The target was a GIY-YIG domain-containing protein from Paenibacillus.

Target sequence: MEKSKRKELAYNYAHSHRPMGVYRIVNTRNDKAFVGSSLNLDGVWNKHKFMLDIGNHDNKALQADWKEYGEKAFVFEILEQIKPEEDFVAEVSELAKYRKLLPDMENKWLEQLSPYGDRGYLKKK

Starting nanobody binder, numbered sequentially along the chain: QLQLVESGGGLVQAGGSMRLSCAASRNIRYFRVGWHRQAPGKQRELVAKILGNSTTYADSVKGRFTISRDNTKNTVYLQMNSLKVEDTAVYYCAATITKDGRTYWGQGTQVTVSS

Folding the sequences together gives this model.
């Protein structure tokens, strides 16, 4: 019980002080975009770059353009952030609320940016 | 359709400050919005743009100009500080629908910086 509560509190504290939201990765050579959301905007770009650098990114179109144009062609942009109140960090249920909000925010940006086909790296559902 | 109306321009002394407003007739939260300027005899140039929380500035205005938005008023602002005579231009607001590339322009507002 106490060990599990400590892990839970540590997790909540770490994530409550990190911006969450919707971002895009833009290839400045062809204007194609990848749009996603993250509970940790500070770390998500480094995760993408790591996977792209080792050739193992899930998005094969993005992986191919990363290889062709190189890292310097790409820009990471934050589209929208959620910064929860600091006093909410003690509740696990508050993190679950934000996990539900992010897909809806991402979908709004997907509708407006249409990062599909010639405009980007995503496939329309 | 989308209408954009710029305001806040006028005459200001060098070193002074001025804030331009771009009021939109409908919600532009997801639009890419930019301020452009055109001095007499010069080509129109981008000054600043905003998409979501992402902002970009021309090198000539970095540190002096700030673009911001108030989504409750459908308004985008350009705060211009430390104005120089070379900032004299007609300033235009532009909003672009990213998914189809259509751009809407305002009529412009004159900014004149006197020495």

Every structure, gain and loss described here was a computational estimate rather than a measurement.

R29->K with R32->E in the binder's CDR1: probable improvement. K29 kept the salt bridge to target E80. R32 had sat near the equally positive target R24, which E32 only grazed, so relief of repulsion was a plausible cause. Binder L51 also gained packing against target L113, and binder K99 a backbone hydrogen bond with target Q112. Both replacements were carried forward.

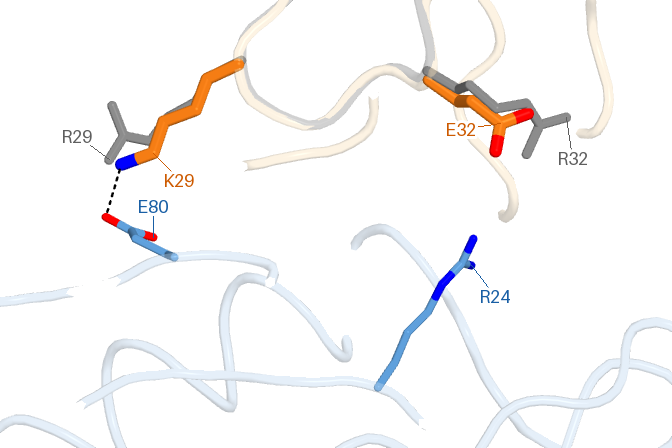
R29->K and R32->E near target R24 and E80, with old side chains gray, new ones orange and target residues blue. Here and below, any dashes link polar atoms that lie close in one sampled model; the text follows the consensus of the predictions, so the two can differ.

Following Y30->L and S54->K, the binder was predicted to bind far more weakly than the running best. Y30 had rested against the target helix at K108, W109 and Q112, and S54 against target E77. The variant could not be placed reliably and was dropped. Leucine may have covered the helix less well than an aromatic ring.

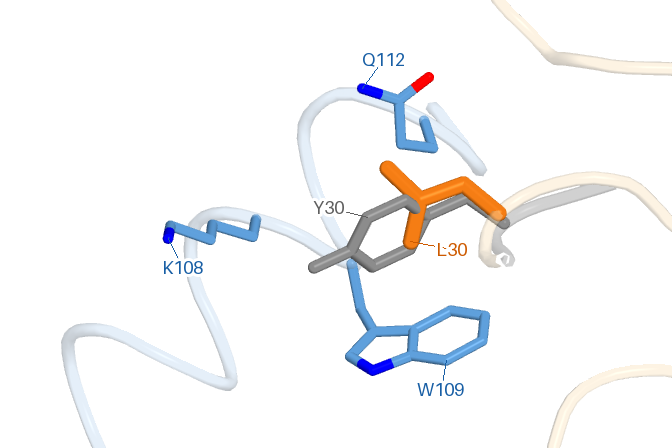
Y30->L, overlaid on the earlier pose, with target K108, W109 and Q112.

The modelled affinity conferred by G52->A and T98->P trailed that of the running best by a wide margin. In CDR3, P98 still met target L113. In CDR2, A52 pressed on target L79 and W109, which glycine had only brushed, while binder L51 lost its packing with target L79 and binder N53 its backbone bond to it. The added methyl may have displaced the loop. The pair was discarded.

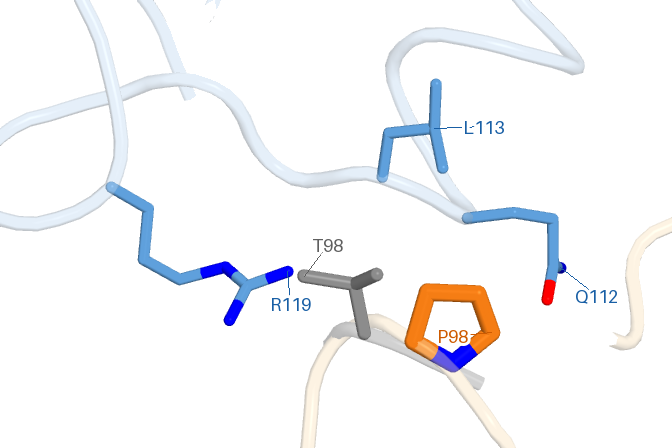
T98->P beside target Q112, L113 and R119.

The short version for N53->H with T98->P: likely better binding. H53 kept the backbone bonds to the target strand at I78 and L79, added another hydrogen bond to the L79 backbone, and extended its packing to E80 and Q81. P98 stayed against target L113 and gained a backbone hydrogen bond to target R119. Both joined the running best, and proline's acceptance here pointed to A52 as the previous variant's problem.

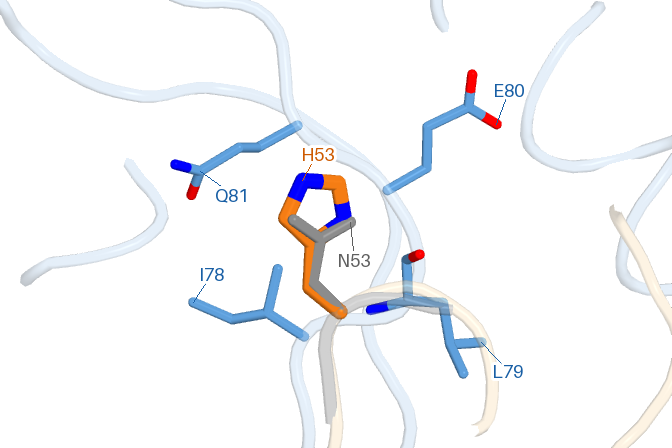
N53->H along target I78, L79, E80 and Q81.

The G52->Y, P98->G variant was computed to bind much less tightly than the running best. It had no dependable bound structure and was set aside. Tyrosine probably lacked room beside target L79 and W109, while glycine may have loosened CDR3 where proline had leaned on target L113.

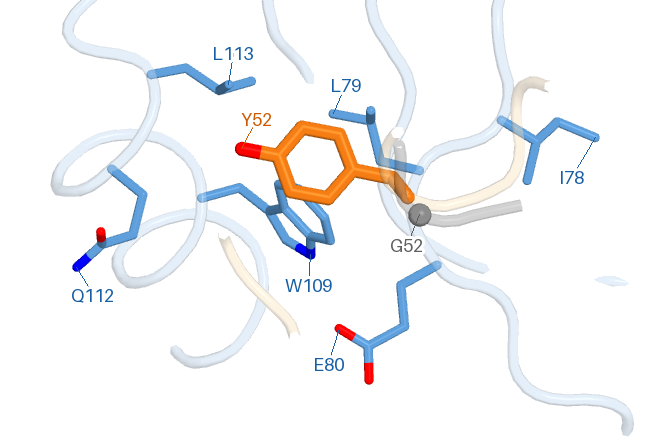
G52->Y, overlaid on the earlier pose, near target I78, L79 and W109.

Variant L51->I with S54->M, outcome: likely far looser than the running best, and not kept. I51 held target L79 but lost W109, perhaps because isoleucine branches closer to the backbone. M54 preserved the packing with target E77 and the backbone bond to target I78, but gave up serine's hydrogen bond to E77.

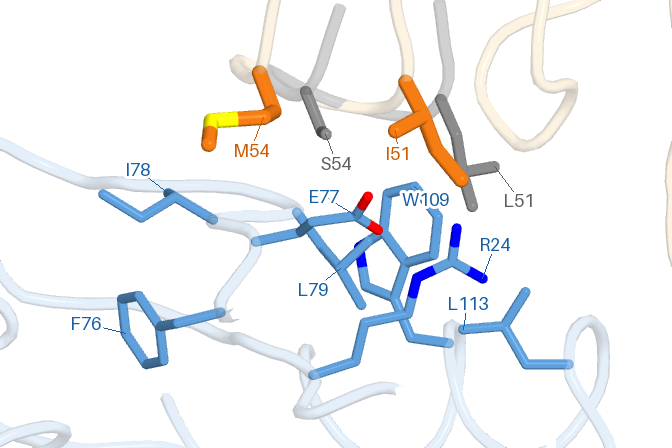
L51->I and S54->M with target E77, I78, L79 and W109.

L51->T with S54->G: probable severe impairment. No trustworthy placement emerged, and the running best stood. Threonine was presumably too short to span target L79 and W109 as leucine had, and glycine lacked the hydroxyl that had bonded to target E77.

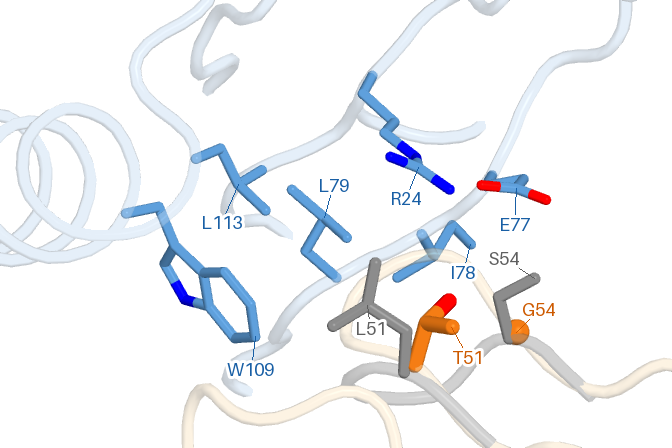
L51->T and S54->G, superimposed on the earlier pose, near target E77, L79 and W109.

After Y30->N and L51->Q, predicted binding was much weaker, and neither was retained. Both original side chains had touched target W109, with L51 also reaching target L79. Polar amides would be expected to suit that hydrophobic surface poorly, although the variant's position was too uncertain to show new contacts.

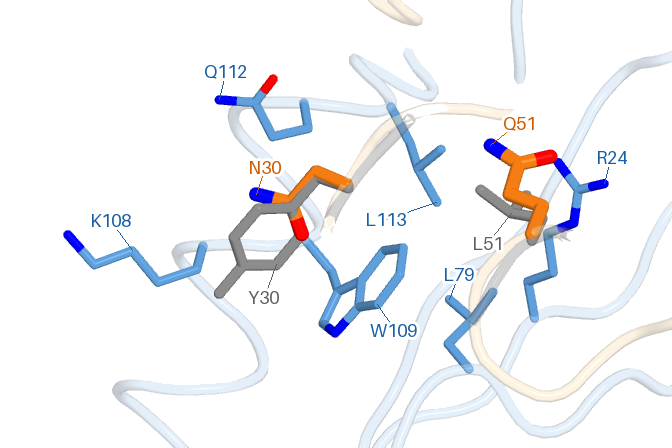
Y30->N and L51->Q, set on the earlier pose, with target L79, K108, W109 and Q112.

The computed affinity with Y30->I and P98->T fell far below that of the running best. The complex was not modelled with confidence, and the pair was dropped. Threonine at 98 had packed against target L113 in earlier designs, so suspicion fell more on removing the Y30 ring from the target helix.

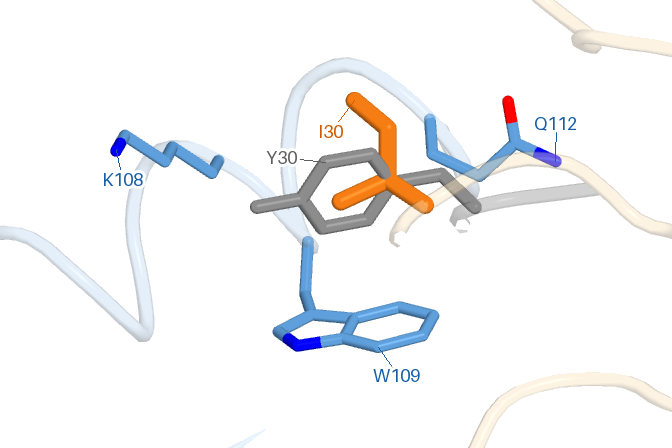
Y30->I facing target K108, W109 and Q112.

In short, for Y30->I with H53->Y: likely much worse binding. This variant also lacked a reliable placement and was discarded. Tyrosine might have disturbed the fit H53 had along target I78 to Q81, but the recurring I30 prevented any separate judgment of it.

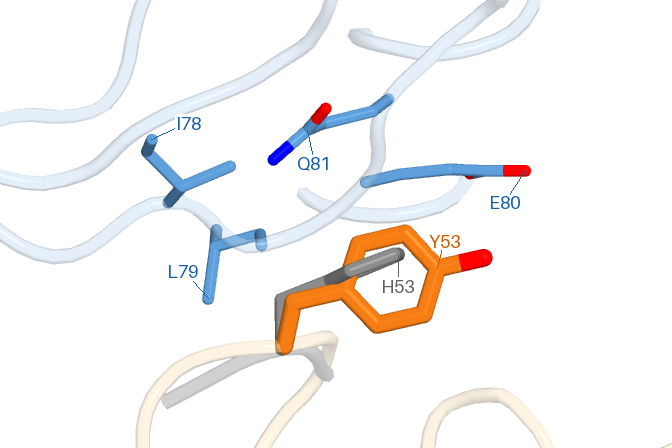
H53->Y beside target I78, L79, E80 and Q81.

The S54->K, K99->W variant was predicted to hold the target far less tightly than the running best, which stayed in place. S54 had hydrogen-bonded to target E77, and K99 to the backbone of target Q112. Lysine could in principle pair with E77, yet neither variant carrying K54 gave a credible complex. The contacts left the cause unresolved.

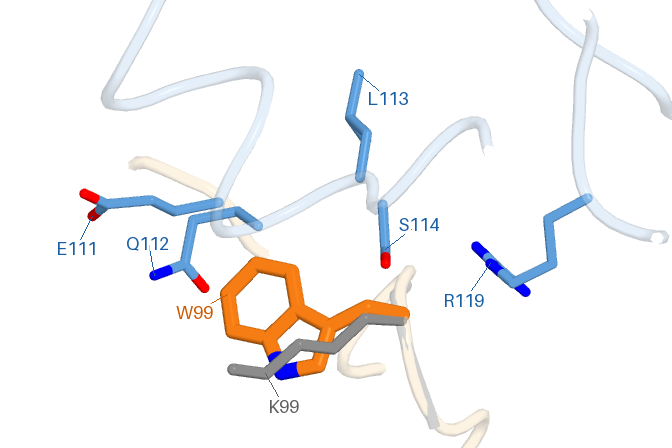
K99->W, overlaid on the earlier pose, near target Q112, S114 and R119.

Variant G52->S with K99->L, outcome: likely much looser than the running best. Its bound position was uncertain, and it was not kept. Even serine may have crowded the spot where G52 skimmed target I78, L79 and W109. Leucine could in principle have retained the backbone bond to target Q112, but its own effect was not isolated.

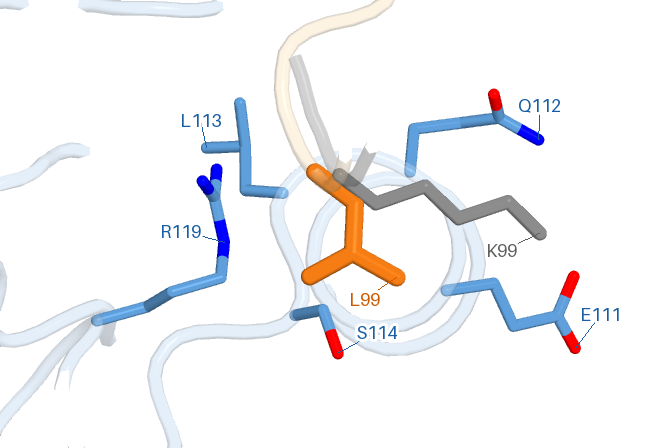
K99->L, set on the earlier pose, beside target Q112, L113 and S114.

H53->L with S54->Y: probable improvement. L53 gave up some hydrogen bonding but kept the backbone bond to target L79, and packed along target I78, L79, E80 and Q81. Y54 lost serine's hydrogen bond to target E77 but still lay against it, reached target V75 and kept the backbone bond to target I78. Binder K99 also picked up target S114. Broader coverage of the strand apparently outweighed the lost polar contacts, and both replacements were carried forward.

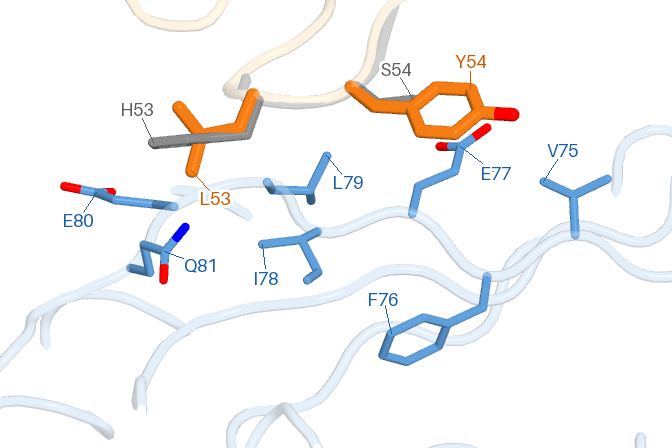
H53->L and S54->Y along target V75 to Q81.

Following Y54->E and P98->N, the binder was expected to bind far more weakly than the running best. E54 lost target V75 and the backbone bond to target I78, and placed a probably repulsive negative charge near target E77. N98 touched target L113 and R119 without proline's hydrogen bond. Binder I97 gained contact with target Q112, but binder K99 lost its bond there and its packing with target S114. The pair was dropped.

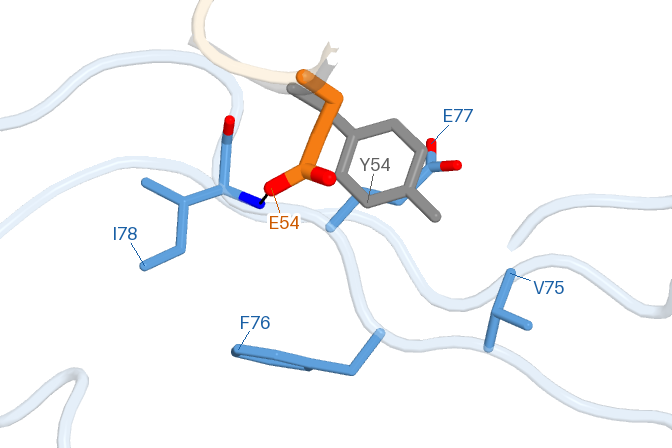
Y54->E near target V75, E77 and I78.

The predicted affinity conferred by G52->A and L53->S lagged far behind that of the running best, so neither was adopted. A52 pressed against target L79. S53 hydrogen-bonded to the backbone of target I78 but lost leucine's packing along the strand and its backbone bond to target L79. Binder Y54 also lost its bond to target I78, suggesting that CDR2 had slipped out of alignment.

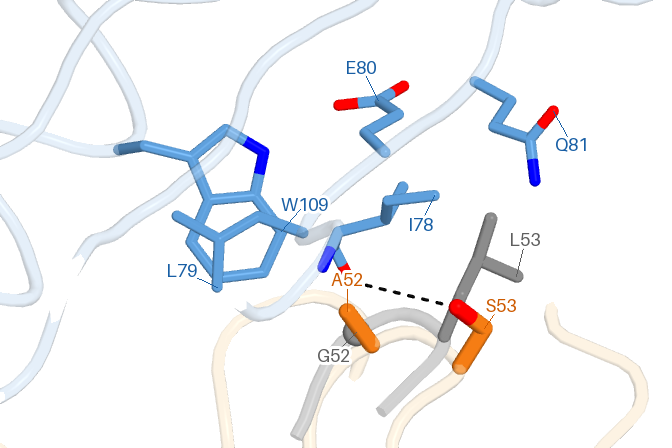
L53->S and G52->A near target I78, L79 and W109.

The short version for Y54->L with P98->Y: likely far worse binding. Y98 reproduced proline's contacts, though binder K99 lost target S114. L54 retained only target E77, losing V75 and the backbone bond to I78, which suggested that hydrophobicity alone could not substitute for the ring. Neither replacement was kept.

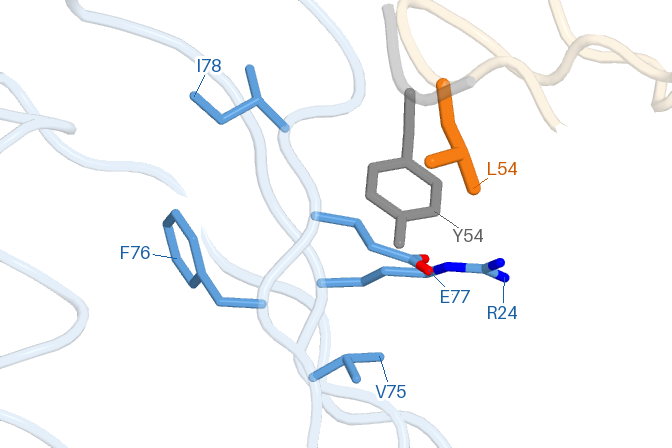
Y54->L beside target V75, E77 and I78.

The L51->Y, L53->I variant was computed to bind less tightly than the running best and was set aside. Y51 kept target L79 and W109 and added R24 and L113. However, I53 no longer packed against target L79 or E80, and binder Y54 lost target V75. The poorer fit along the strand may have outweighed tyrosine's extra reach.

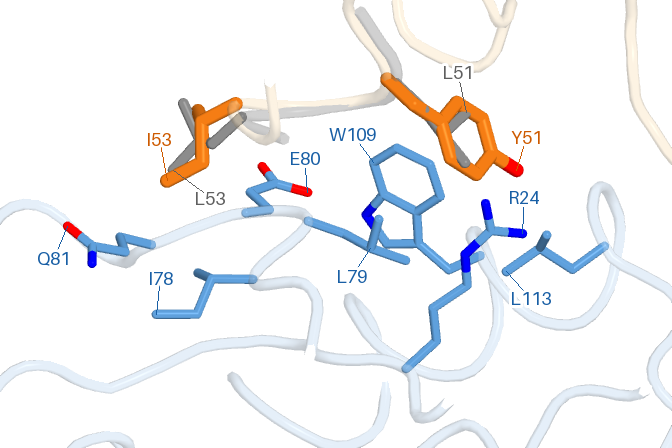
L51->Y and L53->I with target R24, L79, E80, W109 and L113.

Variant G52->A with I97->S, outcome: likely far looser than the running best. It gave no reliable complex and was discarded. Alanine may again have crowded target L79 and W109. I97 had made no consistent contact with the target, so any effect of serine was probably indirect.

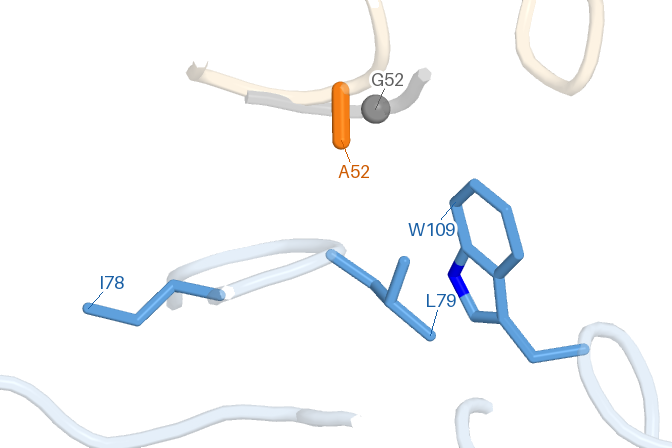
G52->A near target I78, L79 and W109.

Y30->N with Y54->W: probable severe impairment. The binder's placement was uncertain, and the pair was dropped. Asparagine removed the ring that had covered target K108, W109 and Q112, a plausible cause in itself. Whether tryptophan could lie across target V75 and E77 as Y54 had remained open.

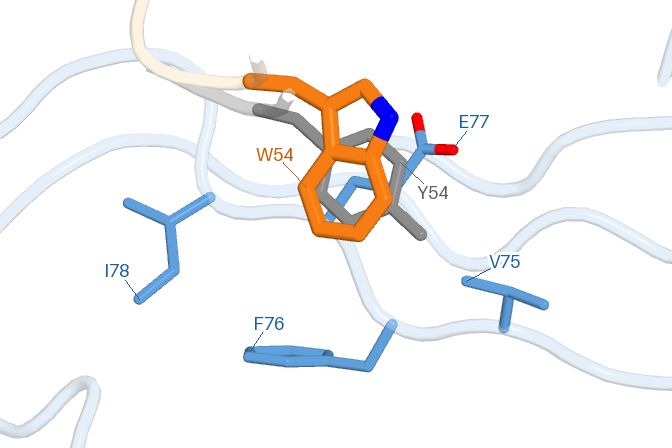
Y54->W beside target V75, E77 and I78.

The overall best design carried R29->K, R32->E, N53->L, S54->Y and T98->P. Its interface was modelled with confidence, and it was predicted to bind far better than the starting binder.

Final sequence: QLQLVESGGGLVQAGGSMRLSCAASRNIKYFEVGWHRQAPGKQRELVAKILGLYTTYADSVKGRFTISRDNTKNTVYLQMNSLKVEDTAVYYCAATIPKDGRTYWGQGTQVTVSS

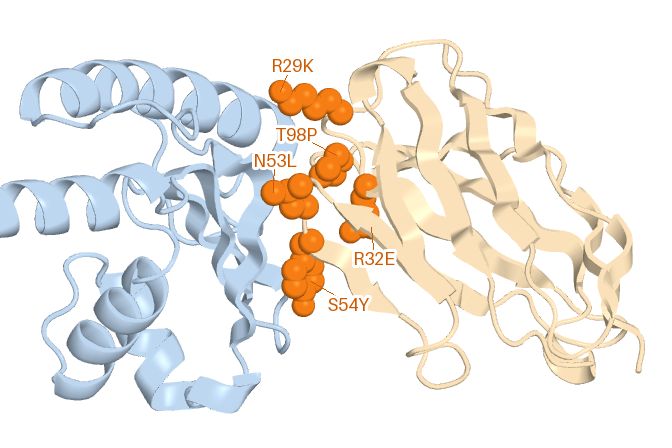
The final complex, with the target pale blue, the binder pale orange and the side chains that differ from the start as orange spheres.

The predictions favored a binder that paired its CDR2 backbone with the target strand at I78 and L79 while covering the helix around target W109. On the binder, that meant an aromatic Y30 against the helix, a hydrophobic L51 spanning target L79 and W109, and glycine at 52, where room seemed scarce. Leucine at 53 and tyrosine at 54 together covered the strand. In CDR3, P98 met target L113 and R119, and K99 met target Q112 and S114, while a positive residue at 29 in CDR1 paired with target E80.

The predictions disfavored non-aromatic residues at binder position 30, small or polar ones at 51, any side chain tried at 52, and like charges facing target R24 or E77. Because replacements always came in pairs, each of these single-position preferences remained an inference.